# Antibody Fv design review: DUF5880 domain-containing protein

The target was a DUF5880 domain-containing protein.

Target sequence: MNKAILIREKFGDVVEIDLDISPHKNEIFKIVEGRQTFIGQWPDIDVVIMKPEDGKVKNENTLPPPFDTEDVYGKILLVRMDEHSEPQDFTLEEFKSFCLRHKRLPV

Starting design: VH: QVQLVQSGAEVKKPGASVKVSCKAFGYTSPWLAIHWVRQAPGQGLEWVGWIDIYSGDTNYAQKFQGRVTMTRDTSISTAYMELSRLRSDDTAVYYCARAVVPMDRFFIWGQGTMVTVSS VL: DIQMTQSPSSVSASVGDRVTIACRASESIWTYLNWYQQRPGKAPQLLIYAASRLRSGVPSRFSGSGSGTDFTLTINSLQPEDFATYYCQQDFRFPLTFGGGTKLEIK

Structure prediction before any mutation:
Amino acid sequence: MNKAILIREKFGDVVEIDLDISPHKNEIFKIVEGRQTFIGQWPDIDVVIMKPEDGKVKNENTLPPPFDTEDVYGKILLVRMDEHSEPQDFTLEEFKSFCLRHKRLPV
Amino acid sequence: QVQLVQSGAEVKKPGASVKVSCKAFGYTSPWLAIHWVRQAPGQGLEWVGWIDIYSGDTNYAQKFQGRVTMTRDTSISTAYMELSRLRSDDTAVYYCARAVVPMDRFFIWGQGTMVTVSS
Amino acid sequence: DIQMTQSPSSVSASVGDRVTIACRASESIWTYLNWYQQRPGKAPQLLIYAASRLRSGVPSRFSGSGSGTDFTLTINSLQPEDFATYYCQQDFRFPLTFGGGTKLEIK
């Protein structure tokens, strides 16, 4: 179980969750409400960005650069991965700090 | 700990095909990707393409489109790169390297497979 | 395609020297830049990712800097084991591309 960030579709709906990425639990599918795909990653903080393949509702929140010009449909899930590609905690405080460095807030 | 072990050296004639294997040990992830990078003797590194082990999705560098096919067998944690219509300038060491989608930095490399194309 | 230009192509230096290697991208890649070391007859090894982050276990005499298009790798107090070829690589956009390499020869 690791801390992760869930950005729901409504503006400002950004929450910290506990995530188990074990493949047999299929938690990512349940959380993003569909088969996940990747938008990208931020290499300086080791965070990967997931969304559903077939999201229906436009997400009203803006991602920090370089993903700030991309329209995203569905929920967005942020997960930190270490250099061994193992999940690590990513907290709401850390995400807010990252957003402030880029002078863009997701909410 | 992840290790990548590649198949042995190959000697081929022009016009033939070669299939190199890359077996992953000690890691399971739904986001595992294998990249293929080649290095001609005395030359730099050249990206050939990659495969997402879970989905089977691929992307190839343009110069290899139509000549390279990357596949995998998830039951034995093995990726393959097949290069067809070989020519002498395909002589190189072919490395596989591990990534986790979408991060394309290579912490783990295979030992390399020498492919020699000569008449 | 994003071209990566590395300079110099080779350098000869003595143990204890400071060596700086440059890498330039043909367009902005933000901090999506990795550095590899390759010893003769061996596979490349990752030294630095995200332009400036040292891989765990890499000696602190190695450092990376830059963002956008201009990046440097610096080796302080060169050691005999640093005799190798060094490559930069961008992971911002497919196709992934490497610099041409810098061969470091120890006098």

All structures and outcomes described here were computed, and none was measured experimentally.

## The D46 edge and the hydrophobic patch

The first candidate combined H:R98H and L:R53Y (H: and L: mark the binder's heavy and light chains, each numbered sequentially; target residues have no prefix). H:R98 had hydrogen-bonded to S85, while L:R53 had bonded to the P43 and D44 backbone and formed a salt bridge with D46. The variant showed reduced predicted binding, so the starting design remained the template. No reliable pose emerged, though losing the charge pair was a plausible cause.

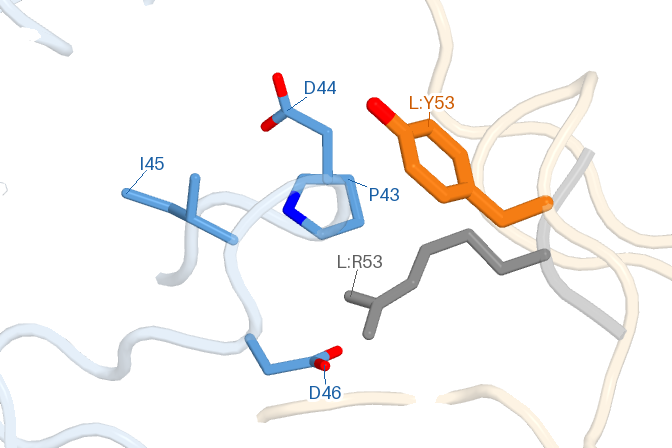
L:R53Y beside P43, D44, I45 and D46, with the old side chain gray, the new one orange and target residues blue. The close-ups each come from a single predicted structure, whose polar contacts are dashed; the description keeps to bonds found in a majority of the models.

Next came H:W31F with H:D52N. H:W31 had rested against I21, I28, F38, M50 and M81, while H:D52 had no lasting contact. Predicted binding was far better, and this became the template. H:F31 kept those partners and added V48, H:N52 grazed F38, and H:D57 gained a salt bridge to R35. The smaller ring may have fitted the hydrophobic patch better, but neither edit was tested alone.

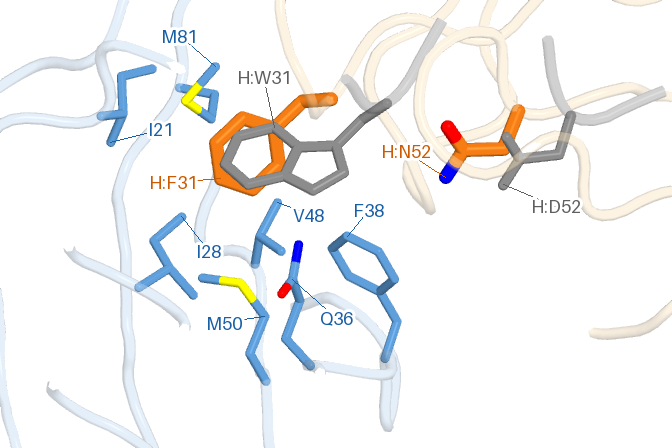
H:W31F and H:D52N with I21, I28, F38, V48, M50 and M81.

H:V101I enlarged a CDR-H3 residue lying against F38. The edit was predicted to be about neutral and was not kept. Isoleucine met the same ring, so its extra carbon apparently added little.

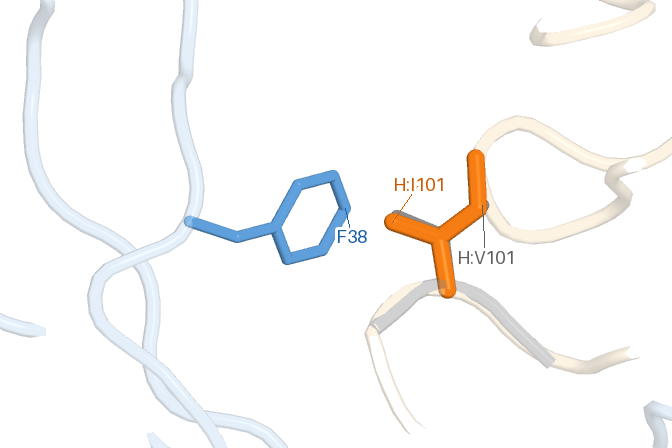
H:V101I beside F38.

## Around Q41 and the E83 loop

L:Y32Q was paired with L:R55K. L:Y32 had hydrogen-bonded to the Q41 backbone and lain against Q41, P43 and P66, whereas L:R55 only brushed E83. The variant showed greatly reduced predicted binding and was dropped. It could not be placed reliably, but losing the well-connected tyrosine seemed the likelier cause.

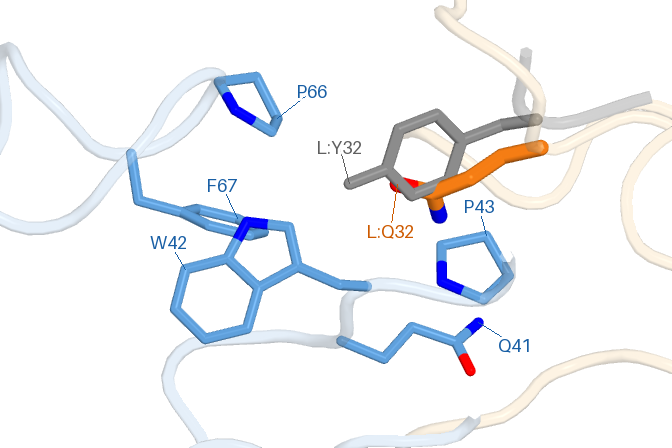
L:Y32Q with Q41, W42, P43, P66 and F67.

L:S56A removed a CDR-L2 hydroxyl from a residue that skimmed E83. Modelled binding was essentially unchanged, and the template stayed. Alanine made no persistent contact; elsewhere, H:S29 gained a bond to the S85 backbone and H:F31 lost V48. The serine side chain appeared dispensable.

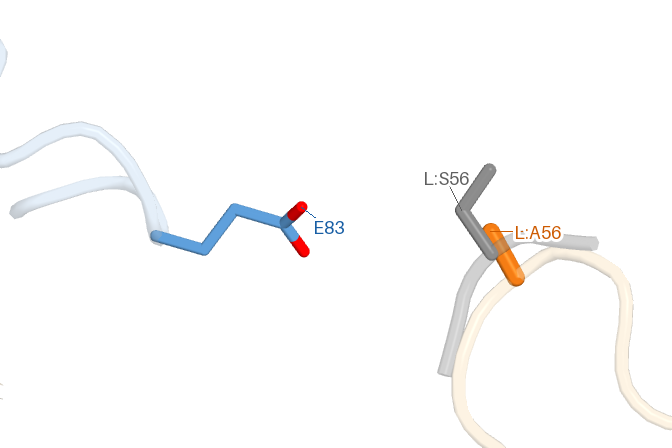
L:S56A beside E83.

H:F107Y and L:Y32K changed the rings lying against E83 and against Q41, P43 and P66, respectively. The pair was predicted to be strongly unfavorable and was set aside. H:Y107 still met E83 and L:K32 kept the Q41 backbone bond, but the packing at L:32 vanished and the pose shifted. This suggested that a hydrogen bond could not replace the ring's broad contact with the prolines.

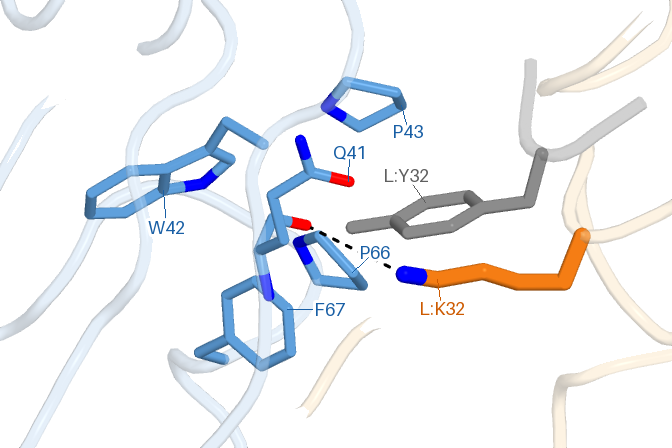
L:Y32K with Q41, W42, P43, P66 and F67.

H:F107M alone replaced the ring against E83 with a flexible, uncharged chain. The variant showed reduced computed binding and was not retained. Methionine also touched E83, so the contacts did not explain the decline.

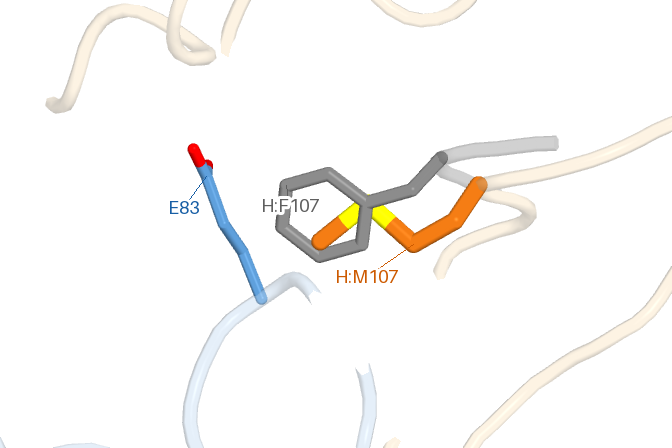
H:F107M beside E83.

H:S55W and H:F107K altered a CDR-H2 serine that grazed R35 and the same ring at E83. Predicted binding stayed about level, leaving the template in place. H:W55 lay against Q36 and F38, and H:K107 met E83. H:V101 picked up Q41 and V48, while H:P102 lost both along with G40, so gains and losses may have cancelled.

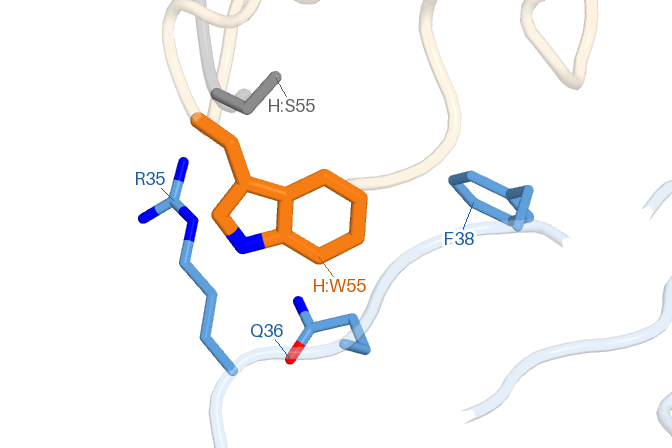
H:S55W with R35, Q36 and F38.

H:D104N and H:F107R changed an aspartate with no regular target partner and, again, the ring at E83. The pair was favorable for predicted binding and became the template. H:R107 hydrogen-bonded to the E83 backbone and touched E83 and H84, H:M103 reached M81, and H:N104 remained unengaged. A long, positive hydrogen-bond donor plausibly suited this acidic spot, although removing the aspartate's charge could also have helped.

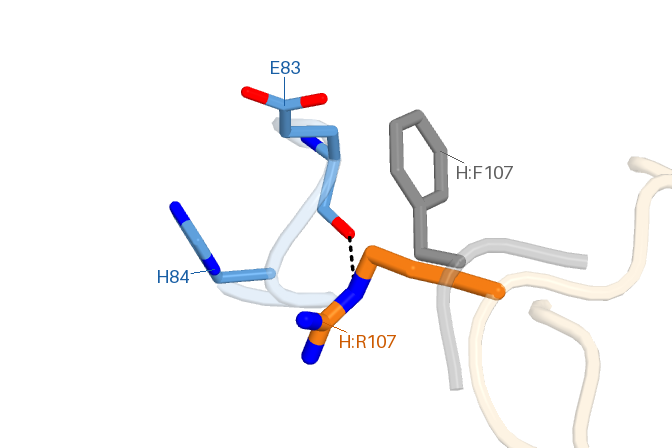
H:F107R with E83 and H84.

## The central strands and their rim

H:V100H and H:M103L were tried together. H:V100 had touched M81 and S85, while H:M103 had spanned Q41, D46, V47, V48 and M81. The variant showed reduced modelled binding and was dropped. H:H100 bonded to S85 but lost M81, H:L103 reached only Q41, and H:F31 lost I21 and M50. Branched leucine probably lacked methionine's reach, though the histidine may have contributed.

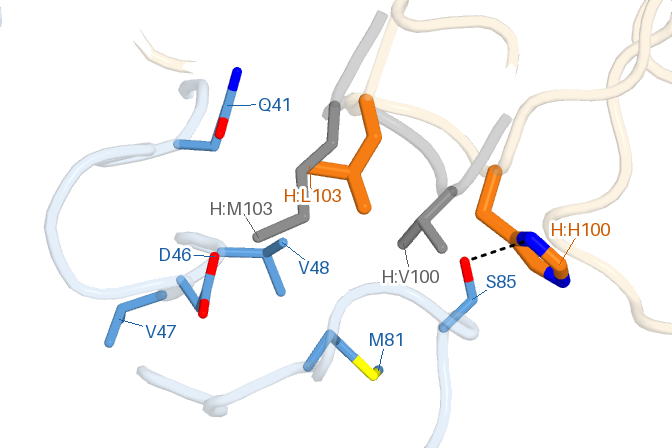
H:M103L and H:V100H with Q41, D46, V47, V48, M81 and S85.

H:R105K and L:F92D changed a salt-bridge partner of D46 and a CDR-L3 ring resting on P66. Predicted binding was far poorer, and the template stood. There was no dependable pose to inspect. Lysine preserved the charge, whereas aspartate replaced a nonpolar contact with an acid, but either edit could have been costly.

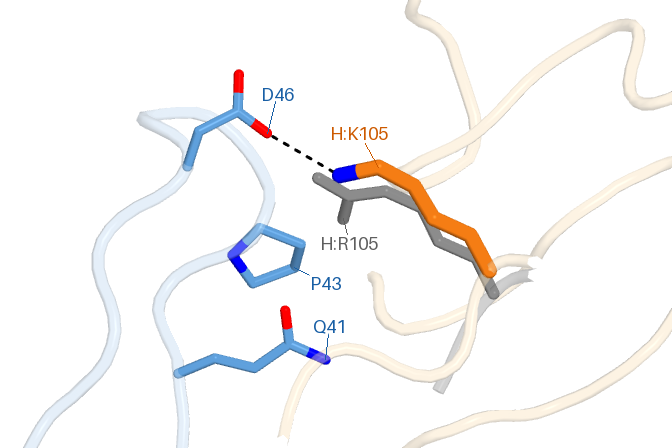
H:R105K with Q41, P43 and D46.

H:D57T came with L:T31N. H:D57 had paired with R35 while sitting near the like-charged E53, and L:T31 had brushed P43. The edits were computed to be roughly neutral and were not adopted. H:T57 lost contact, and L:N31 only skimmed P43 and D44. Relief of repulsion may have offset the missing salt bridge.

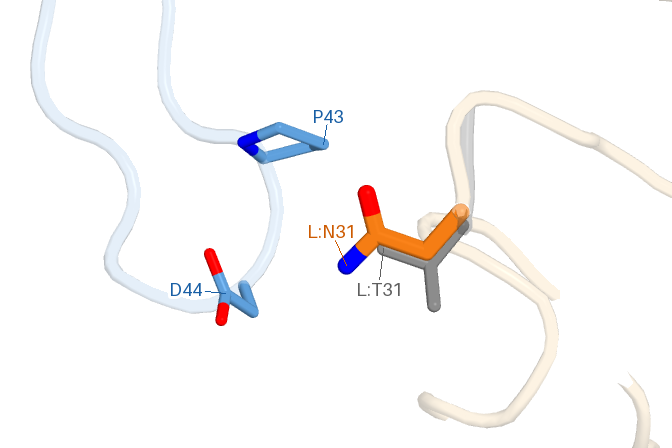
L:T31N with P43 and D44.

H:P102A replaced a CDR-H3 proline lying across F38, G40, Q41 and V48. The variant showed improved predicted binding and became the template. Alanine retained only F38 and G40, and H:M103 lost V47, but H:F31 reached V79 and H:R105 gained a hydrogen bond to Q41. Removing proline's bulk and backbone constraint may have let the loop settle better.

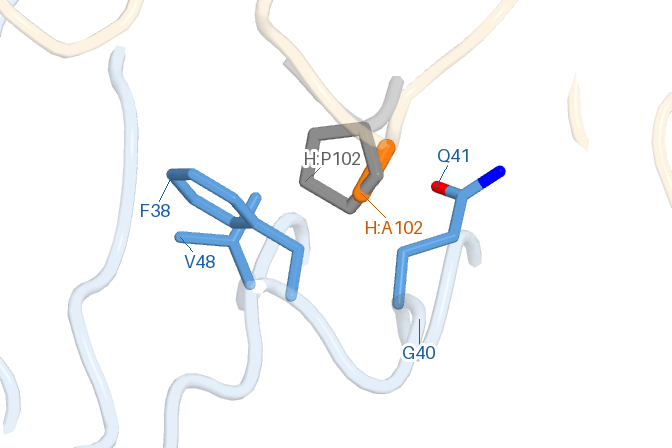
H:P102A with F38, G40, Q41 and V48.

## The F38 patch and the Q41–D46 stretch

H:F31L was combined with H:Y54N. H:F31 had covered I21, I28, F38, V48, M50, V79, M81 and P87, while H:Y54 lightly touched P23, N26 and Q36. Expected binding was about unchanged, and the template was kept. H:L31 held only F38 and M81, and H:N54 grazed P23. Neighboring H:P30 gained I21 and P23, perhaps compensating for the smaller side chain.

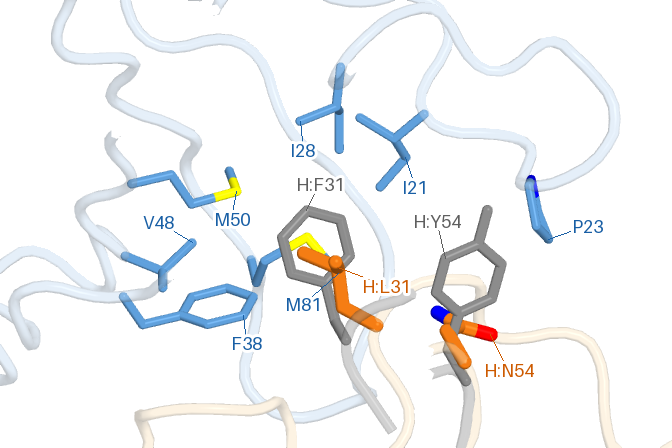
H:F31L and H:Y54N with I21, P23, I28, F38, V48, M50 and M81.

H:R98Y and H:R105H replaced two arginines. H:R98 by then only brushed H84 and S85, whereas H:R105 bonded to Q41 and paired with D46. The combination was strongly unfavorable for predicted binding and was discarded. H:Y98 formed hydrogen bonds to S85, but H:H105 disengaged. Shorter and mostly uncharged, histidine probably gave up more than the tyrosine supplied.

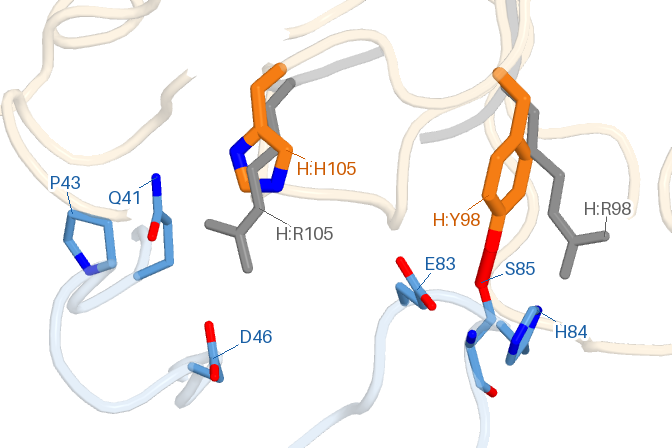
H:R98Y and H:R105H with Q41, P43, D46, E83, H84 and S85.

H:V101Y and L:R53A changed the valine on F38 and the arginine holding D46 and the P43 and D44 backbone. The variant showed sharply reduced computed binding and was not kept. H:Y101 still met F38, while L:A53 had no lasting partner. Loss of the arginine's polar network was the likelier reason, though tyrosine's bulk could not be excluded.

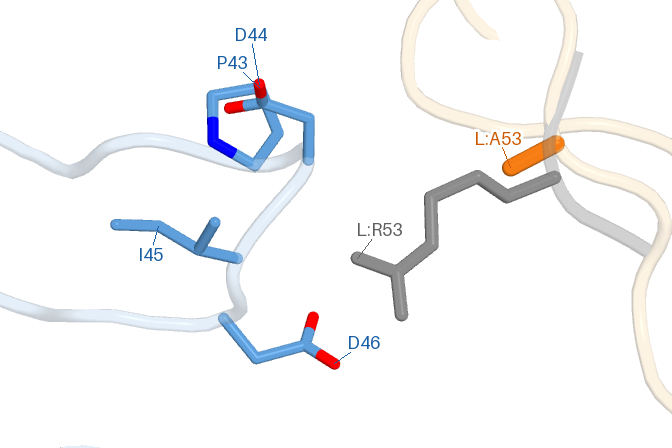
L:R53A with P43, D44, I45 and D46.

H:S55I and L:Y32P replaced the serine near R35 and the tyrosine on Q41, P43 and P66. Modelled binding was much poorer, so the template stayed. H:I55 reached Q36, but L:P32 kept only P43. As with glutamine and lysine at L:32, the missing aromatic ring was a likely cause, although each came with a second edit.

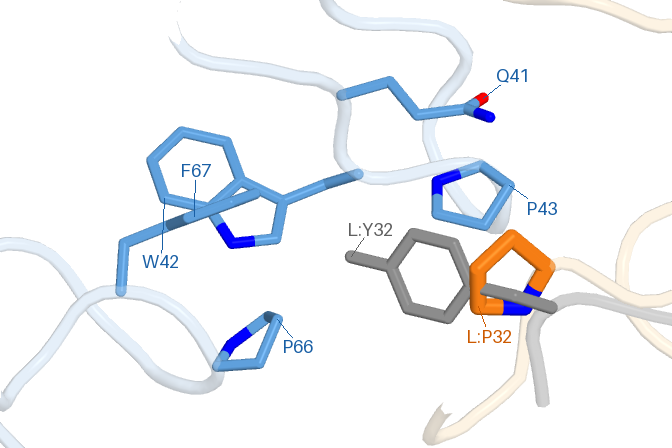
L:Y32P with Q41, W42, P43, P66 and F67.

H:F31T and L:R53K altered the ring in the hydrophobic patch and the arginine at P43, D44 and D46. The pair was predicted to be unfavorable and was not adopted. H:T31 touched only F38 and M81, and L:K53 held D44 but lost P43 and D46. Leucine had been tolerated at H:31 with the same reduced contacts, pointing to threonine's polarity or the lost arginine bonds.

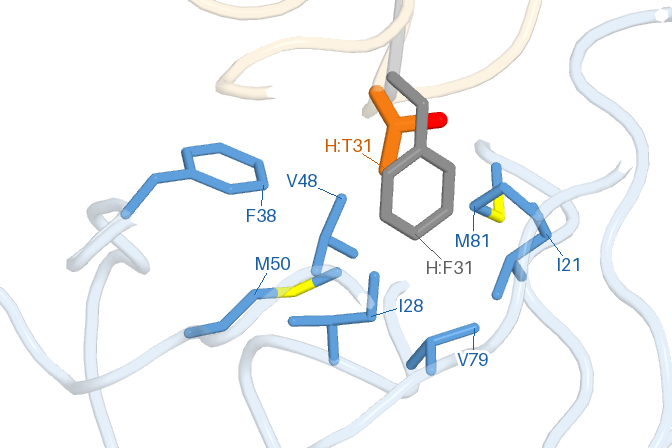
H:F31T with I21, I28, F38, V48, M50, V79 and M81.

## The whole interface

The best design was the template established by H:P102A, which also carried H:W31F, H:D52N, H:D104N and H:F107R. Its interface was modelled with confidence, and its predicted binding was far better than that of the start.

Final design: VH: QVQLVQSGAEVKKPGASVKVSCKAFGYTSPFLAIHWVRQAPGQGLEWVGWINIYSGDTNYAQKFQGRVTMTRDTSISTAYMELSRLRSDDTAVYYCARAVVAMNRFRIWGQGTMVTVSS VL: DIQMTQSPSSVSASVGDRVTIACRASESIWTYLNWYQQRPGKAPQLLIYAASRLRSGVPSRFSGSGSGTDFTLTINSLQPEDFATYYCQQDFRFPLTFGGGTKLEIK

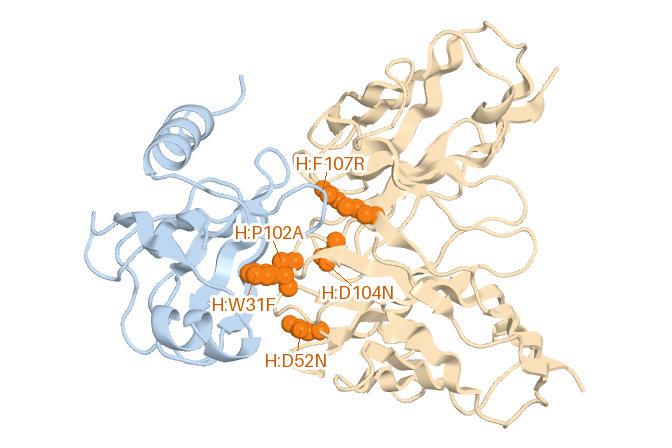
The final complex, with the target pale blue, the binder pale orange and side chains that differ from the start as orange spheres.

On the patch around F38 and M81, the predictions favored a hydrophobic residue at H:31, where phenylalanine reached the most partners and leucine was tolerated. Along the strands, they favored valines at H:100 and H:101, alanine over proline at H:102, and a long, flexible methionine at H:103. Arginines suited the acidic sites, with L:R53 and H:R105 at D46 and H:R107 at E83. Aromatic L:Y32, L:F92 and the unvaried L:W30 covered the prolines P43, P65 and P66.

The predictions argued against removing the rings at L:32 or L:92, replacing either arginine at D46 even with lysine, or placing threonine at H:31 or methionine at H:107. L:31, L:56 and H:57 appeared more permissive. Most of these preferences were inferred from paired edits; the predicted gain from H:P102A and loss from H:F107M were each seen in isolation.